A supplementary note on single and combined substitutions in a minibinder against LptC

Target, the LPS export ABC transporter periplasmic protein LptC from Nitrospirota (possibly one domain of it): MLQIVAVTLFGQQGKELTVTGDEGTLNTETKNFVLANRSEPLVIRTESGYVIYTNHLAWTDQTREIRTEDPVRIVGHGLEVTGRGLLGHLDREEFEVLEDVHVDLAPAP
Starting binder, a minibinder of 77 residues: MRRRLRYTIRARNPNGRARLRLRRDDDVYLEFSGEVEVYVDEDDRPRVYRSPVRFYVDDDDDDVTVDPFVRGVRRRQ

Predicted structure:
Amino acid sequence: MLQIVAVTLFGQQGKELTVTGDEGTLNTETKNFVLANRSEPLVIRTESGYVIYTNHLAWTDQTREIRTEDPVRIVGHGLEVTGRGLLGHLDREEFEVLEDVHVDLAPAP
Amino acid sequence: MRRRLRYTIRARNPNGRARLRLRRDDDVYLEFSGEVEVYVDEDDRPRVYRSPVRFYVDDDDDDVTVDPFVRGVRRRQ
């Protein structure tokens, strides 16, 4: 089954995050969702110009958090962050890389 | 001709984590827990910072400012 799923999450100032994945599930009562990819990474794009790659993403609507336990790679503005595990707090625009953190900051081309 | 510096920052502890603020104003804020090694350009001698450590990326001059958080950290050296 091949299905492209796109989710847009909105904050007080409009669009905050866009997530694109191969498949997903939505709990219509809680509004929680899970997105997953098998062969290609999930792609999470922020409005500030960052792109986050991972394999699995869970959204918890009550707390407005994104979470994964899989490896992550964050790229943008000459910054590259890798690690294992991510916790994102949409309303605070804060993301936490949980283990094995490596950061590379290069001059922009 | 101006050469811009490359920074590589690595958590020394496997369970070290980083908090990121990826805001609309293009400034980047990084805060690490645990010890980190900071390599500048091609220098193979890292500078080691003890937790908590804050890094600021200023979009205007392409530099990374490393500002060790003062809470409980002693600059004995």

LptC helps carry lipopolysaccharide across the periplasm. The structures and binding changes below come from a computational model; none has been observed in experiment.

The site is largely an exposed strand edge. In the starting model, binder strands 2 and 3 pair with it backbone to backbone: I9 with target V103, A11 with V101, A18 with V97 and L20 with F95. Target residues E93, E94 and E96 make one stretch acidic, and binder R17 and R21 form salt bridges with E96 and E94. Binder L20 and L22 cover F95, and L22 also covers Y50. At the other end, binder R4, R6 and Y7 meet target P107, D104 and L105. Each step below is compared with the current lead, which at first is the starting binder.

Step 1 combines R4W, R17M and R21N. Together they are predicted to make the binder hold the target worse, and the current lead stays. R4 lies against target P107, while R17 and R21 form the salt bridges with E96 and E94. The model finds no reliable placement for the variant, so its new contacts cannot be read. Losing two positive charges opposite acidic residues may contribute, but the three substitutions are not separated.

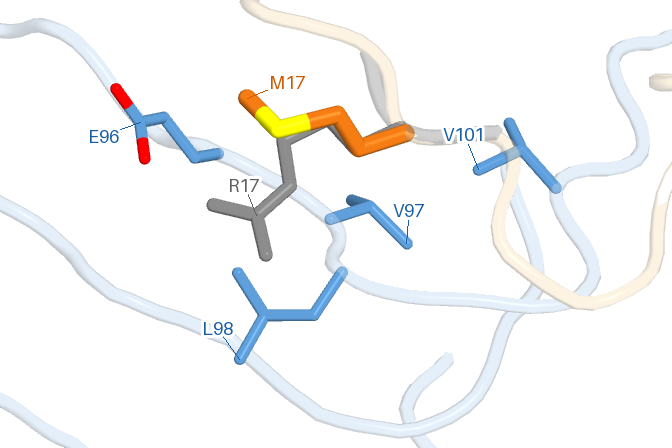
Close-up of R17M, with the old side chain in gray, the new one in orange and target residues E96, V97, L98 and V101 in blue. These views use one predicted model apiece and draw its polar contacts as dashes; the text goes by what most predictions agree on, which may be fewer bonds.

Step 2 is N13A, in strand 2. The N13A form of the binder is predicted to grip the target less tightly, and it is not carried forward. N13 has no lasting contact with the target in the current lead, and the variant has no dependable pose. The contacts therefore do not explain the loss.

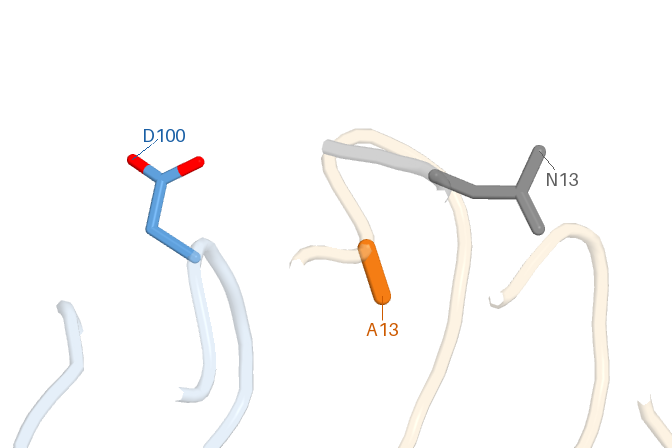
Close-up of N13A, with the variant laid onto the earlier design's pose and target residue D100 drawn.

Step 3 is I9S, also in strand 2. Binding is evaluated for I9S, which is predicted to hurt it severely, so I9 is kept. I9 pairs with target V103 through its backbone and covers it with its side chain. No trustworthy pose emerges for S9. A likely reason is that serine, small and polar, is a poor substitute for a greasy side chain beside a valine.

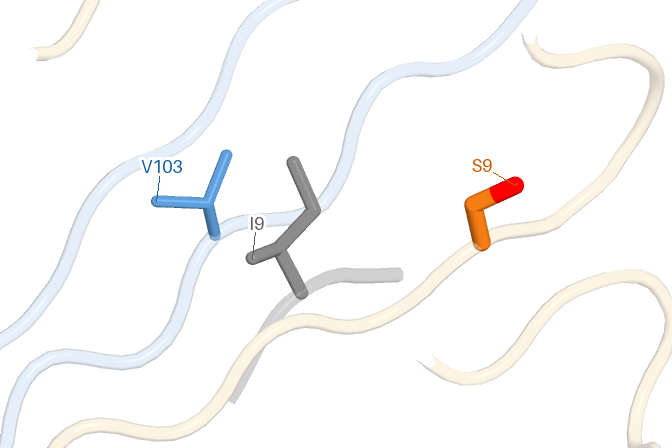
Close-up of I9S, with the variant laid onto the earlier design's pose and target residue V103 drawn.

Step 4 combines R10Y, L20K and L22I. Should they be adopted, the target is predicted to be held far more weakly; the current lead is unchanged. R10 rests on target H102, L20 on F95, and L22 on Y50 and F95. The variant's pose is too uncertain to read. Placing a charged lysine where leucine meets F95 is a plausible cause, though the step does not isolate it.

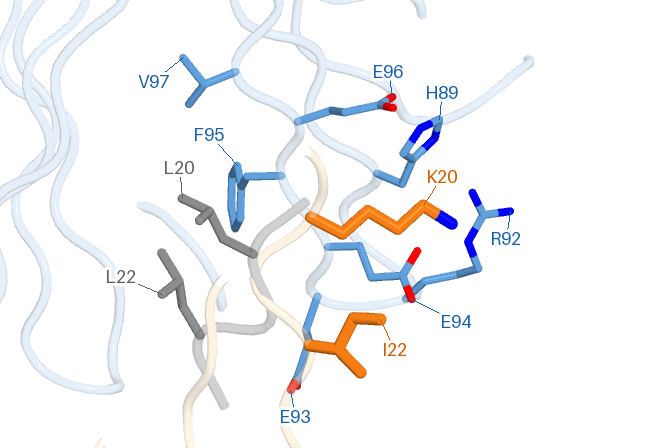
Close-up of L20K and L22I, with the variant laid onto the earlier design's pose and target residues H89, R92, E93, E94, F95, E96 and V97 drawn.

Step 5 is R10Y alone. It is predicted to make the binder bind the target no differently, and the current lead keeps R10. Y10 still lies against target H102 and adds a hydrogen bond to it. Tyrosine's aromatic ring probably makes up for the lost arginine contact. The large loss in step 4 therefore seems to stem from L20K, L22I or both.

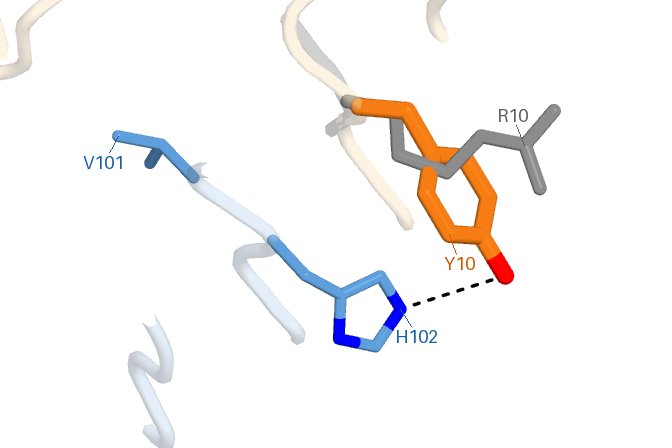
Close-up of R10Y, with target residues V101 and H102 drawn.

Step 6 is L30I, in strand 4. The L30I form of the binder is predicted to grip the target more tightly, and it becomes the current lead. L30 sits against target L79, whereas I30 sits against V103. Elsewhere, binder G16 gains a backbone pairing with target D100. The change of side-chain shape may favor this arrangement, since both residues are equally greasy.

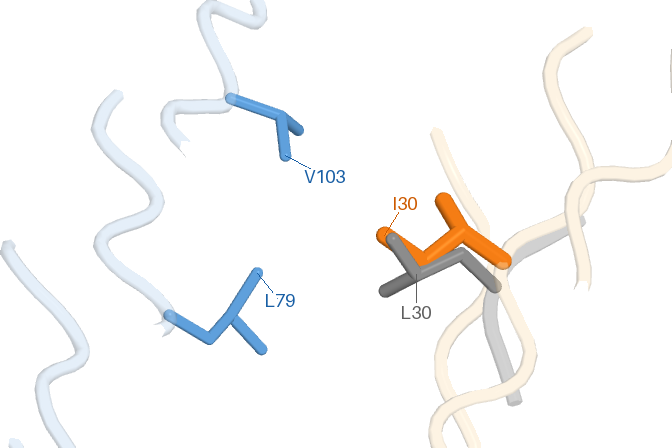
Close-up of L30I, with target residues L79 and V103 drawn.

Step 7 combines T8P, R50D and D62N. Binding is evaluated for the trio, which is predicted to hurt it, so none is kept. T8 leaves target H102, and P8 only grazes L105. N62 makes slight contact with P107 and A108, while residue 50 touches nothing lasting before or after. Binder Y7 spreads over target L105, A106 and P107 but loses its backbone pairing with L105. The salt bridge from R6 to D104 and the R4 contact with P107 also go, and these losses may outweigh the gains.

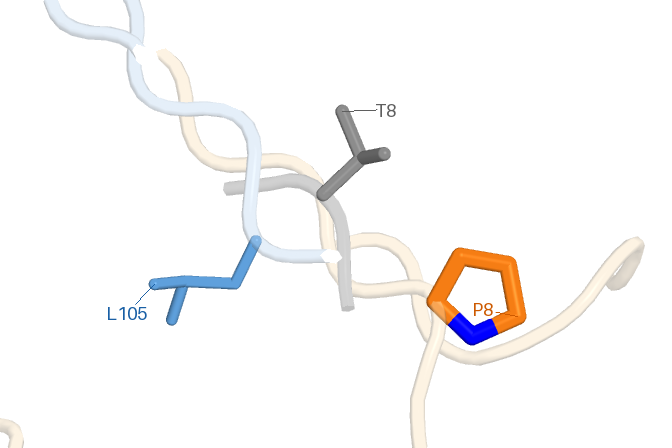
Close-up of T8P, with the old binder laid onto the new pose and target residue L105 drawn.

Step 8 combines R10H, L22E and R23L. Should they be adopted, the target is predicted to be held far more weakly; the current lead stands. R10 contacts target H102, L22 covers Y50 and F95, and R23 lies along E93. The variant yields no pose worth interpreting. L22E adds negative charge near target E93 while R23L removes a positive one, a likely but unseparated cause.

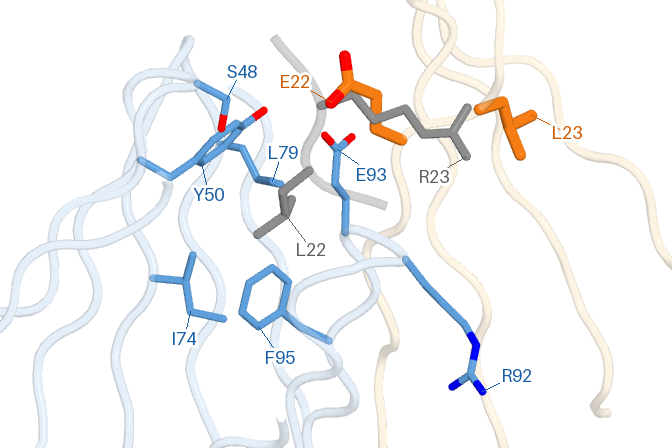
Close-up of L22E and R23L, with the variant laid onto the earlier design's pose and target residues S48, Y50, I74, L79, R92, E93 and F95 drawn.

Step 9 is T8P alone. It is predicted to make the binder hold the target far worse, and T8 is retained. T8 rests on target H102, in the loop just before strand 2, and the variant's position cannot be modelled reliably. Proline's rigid ring may disturb the neighboring strand pairing in this binding pose.

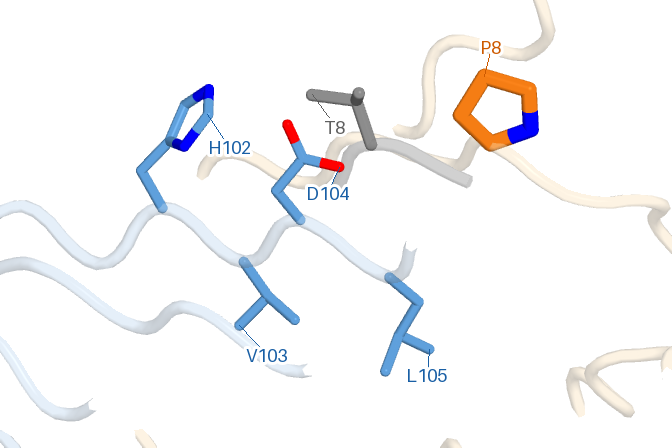
Close-up of T8P, with the variant laid onto the earlier design's pose and target residues H102, V103, D104 and L105 drawn.

Step 10 combines Y7P, T8P and D62N. The form of the binder carrying all three is predicted to grip the target more tightly, and all three are carried forward. The pose shifts: I9 now pairs with target L105 instead of V103, and A11 with V103. P7 lies against L105, A106 and P107, and P8 grazes L105 and P107. The N62 side chain hydrogen-bonds to the backbone of H77 and A106 and also touches L105 and A108. The contacts of R4 with P107 and R6 with D104 are lost. The new set of contacts probably compensates, but the benefit belongs to the combination, as T8P alone fared far worse.

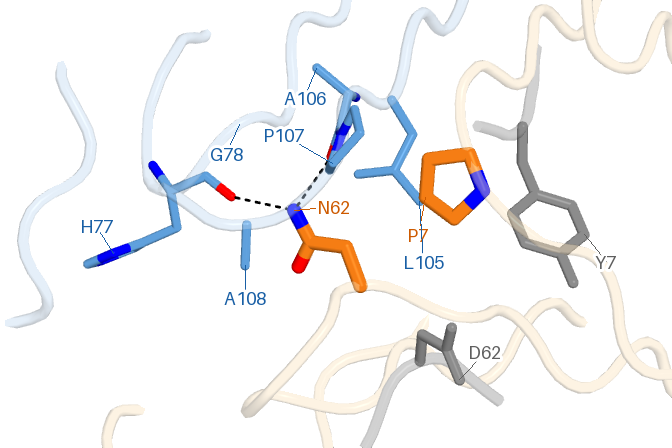
Close-up of Y7P and D62N, with the old binder laid onto the new pose and target residues H77, G78, L105, A106, P107 and A108 drawn.

Step 11 is L22F. Binding is evaluated for L22F, which is predicted to hurt it, and L22 stays. F22 still covers target Y50 and F95 and gains a backbone pairing with E93. However, the backbone hydrogen bond to S48 disappears, as do the contacts of binder R23 with E93 and R24 with S48. Phenylalanine's greater bulk may be what disturbs these neighbors.

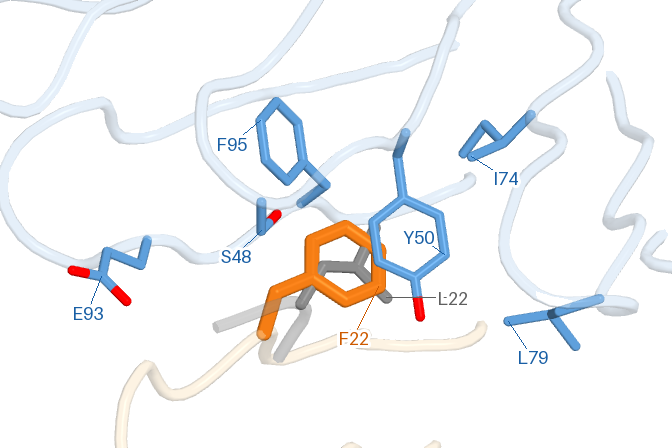
Close-up of L22F, with target residues S48, Y50, I74, L79, E93 and F95 drawn.

Step 12 combines R12L, P46V and R47L. Should they be adopted, the target is predicted to be held more tightly, and all three join the current lead. L12 rests on target H102 as R12 did, and residues 46 and 47 have no lasting target contact in either form. I9 and I30 even lose side-chain contacts. The interface does not explain the gain, and no single substitution can claim it.

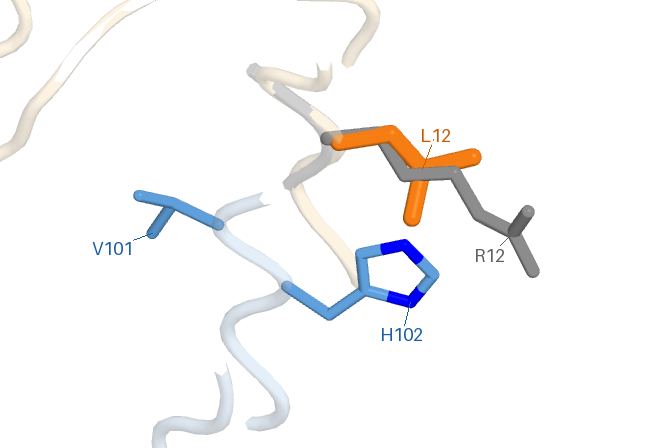
Close-up of R12L, with target residues V101 and H102 drawn.

Step 13 combines L20A, R21Y and F32T. Together they are predicted to make the binder hold the target far worse, so all three are dropped. L20 covers target V81 and F95, R21 forms its salt bridge with E94, and F32 lies against V103. The variant's placement is unreliable. The step removes greasy surface and a useful charge at once, and either loss could matter.

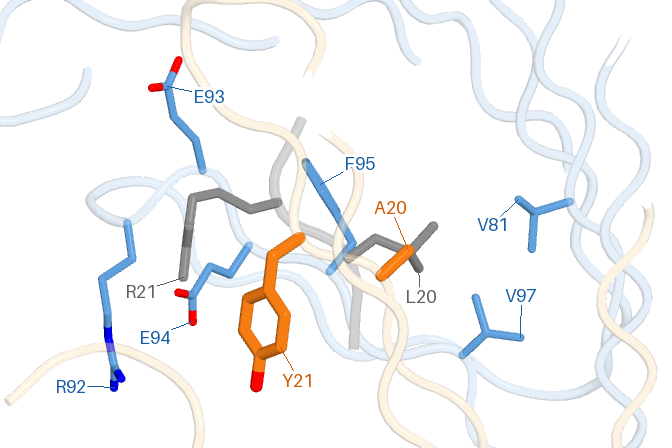
Close-up of L20A and R21Y, with the variant laid onto the earlier design's pose and target residues V81, R92, E93, E94, F95 and V97 drawn.

Step 14 combines M1Q, I9V and P68A. The form of the binder with all three is predicted to grip the target more tightly, and it becomes the current lead. V9 keeps the backbone pairing with target L105, and residues 1 and 68 stay clear of the target. Valine preserves the greasy character of position 9, but the contacts do not show where the gain arises.

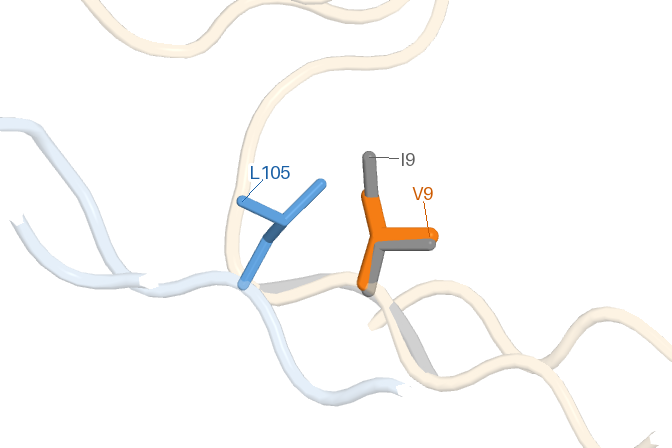
Close-up of I9V, with target residue L105 drawn.

Step 15 is L20A alone. Binding is evaluated for L20A, which is predicted to hurt it severely, and L20 remains. A20 keeps the backbone pairing with target F95 but loses the side-chain contacts with V81 and V97. The likely cause is the lost greasy surface, because the pairing itself survives.

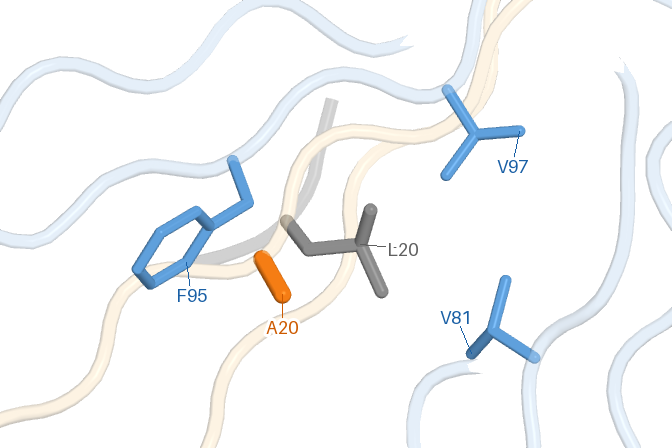
Close-up of L20A, with target residues V81, F95 and V97 drawn.

Step 16 combines P8G, A18G and I30V. Should they be adopted, the target is predicted to be held far more weakly; the current lead is kept. A18 pairs with target V97 and touches V101, while P8 and I30 make only light contacts. No pose can be trusted for the variant. Two flexible glycines may loosen the binding segments, but the shares of blame are unknown.

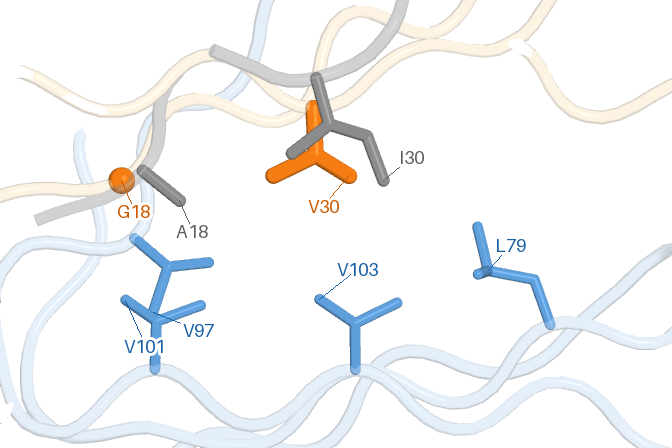
Close-up of A18G and I30V, with target residues L79, V97, V101 and V103 drawn.

Step 17 is L22R. It is predicted to make the binder hold the target far worse, and L22 is kept again. The R22 side chain hydrogen-bonds to the backbone of target S48 and forms a salt bridge with E93. In exchange, the cover over Y50 and F95 and L22's own backbone bonds to S48 and E93 are lost. The new charge contact apparently does not repay the lost greasy one.

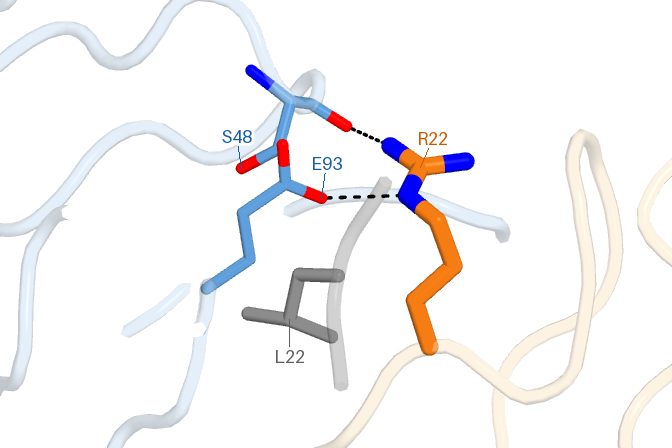
Close-up of L22R, with the old binder laid onto the new pose and target residues S48 and E93 drawn.

Step 18 is V57L, in strand 7. The V57L form of the binder is predicted to grip the target less tightly, and V57 stays. Both side chains lie against target L105, and the variant even gains contacts from V9 to L105 and R24 to E47. The listed contacts do not account for the loss; leucine's extra size may fit less well.

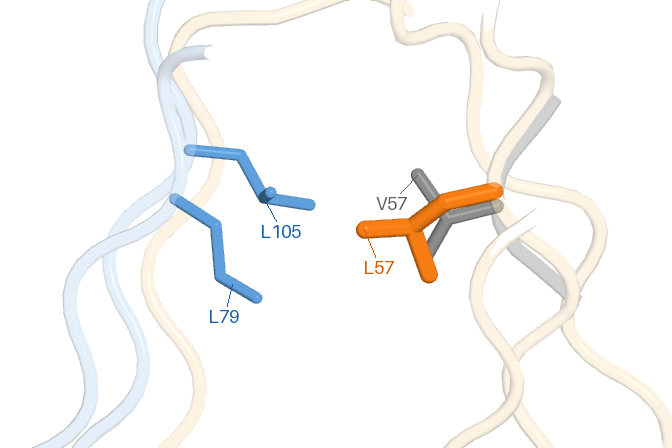
Close-up of V57L, with target residues L79 and L105 drawn.

The best design overall is therefore the lead set at step 14, predicted to bind far more tightly than the starting binder: QRRRLRPPVRALNPNGRARLRLRRDDDVYIEFSGEVEVYVDEDDRVLVYRSPVRFYVDDDDNDVTVDAFVRGVRRRQ

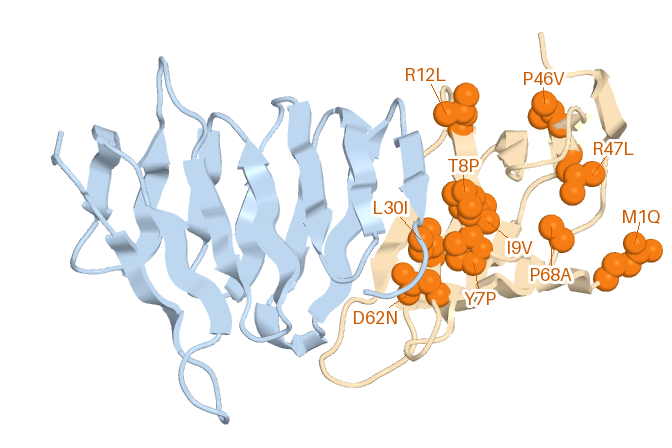
The whole final complex, with the target in pale blue, the binder in pale orange and the side chains that differ from the start as orange spheres.

Taken together, the predictions favor a binder that pairs along the target's strand edge and buries greasy side chains beside it. Position 20 needs a large greasy residue: L20A alone is strongly disfavored. Position 22 favors leucine over both phenylalanine and arginine, so neither extra bulk nor charge suits the patch by Y50 and F95. Position 9 should stay greasy, as serine is strongly disfavored; valine is accepted, though only tested in company. Isoleucine is favored over leucine at 30, and valine over leucine at 57.

Arginines at 17 and 21 suit target E96 and E94, although their replacements were only tried in combinations. In the final model R10 also forms a salt bridge with D104, but tyrosine did equally well there before the pose shifted. P7, P8 and N62 are best treated as a set, since T8P alone is strongly disfavored. Things to avoid are added negative charge near E93, polar or shrunken side chains at the greasy positions and, more tentatively, glycine in the pairing segments.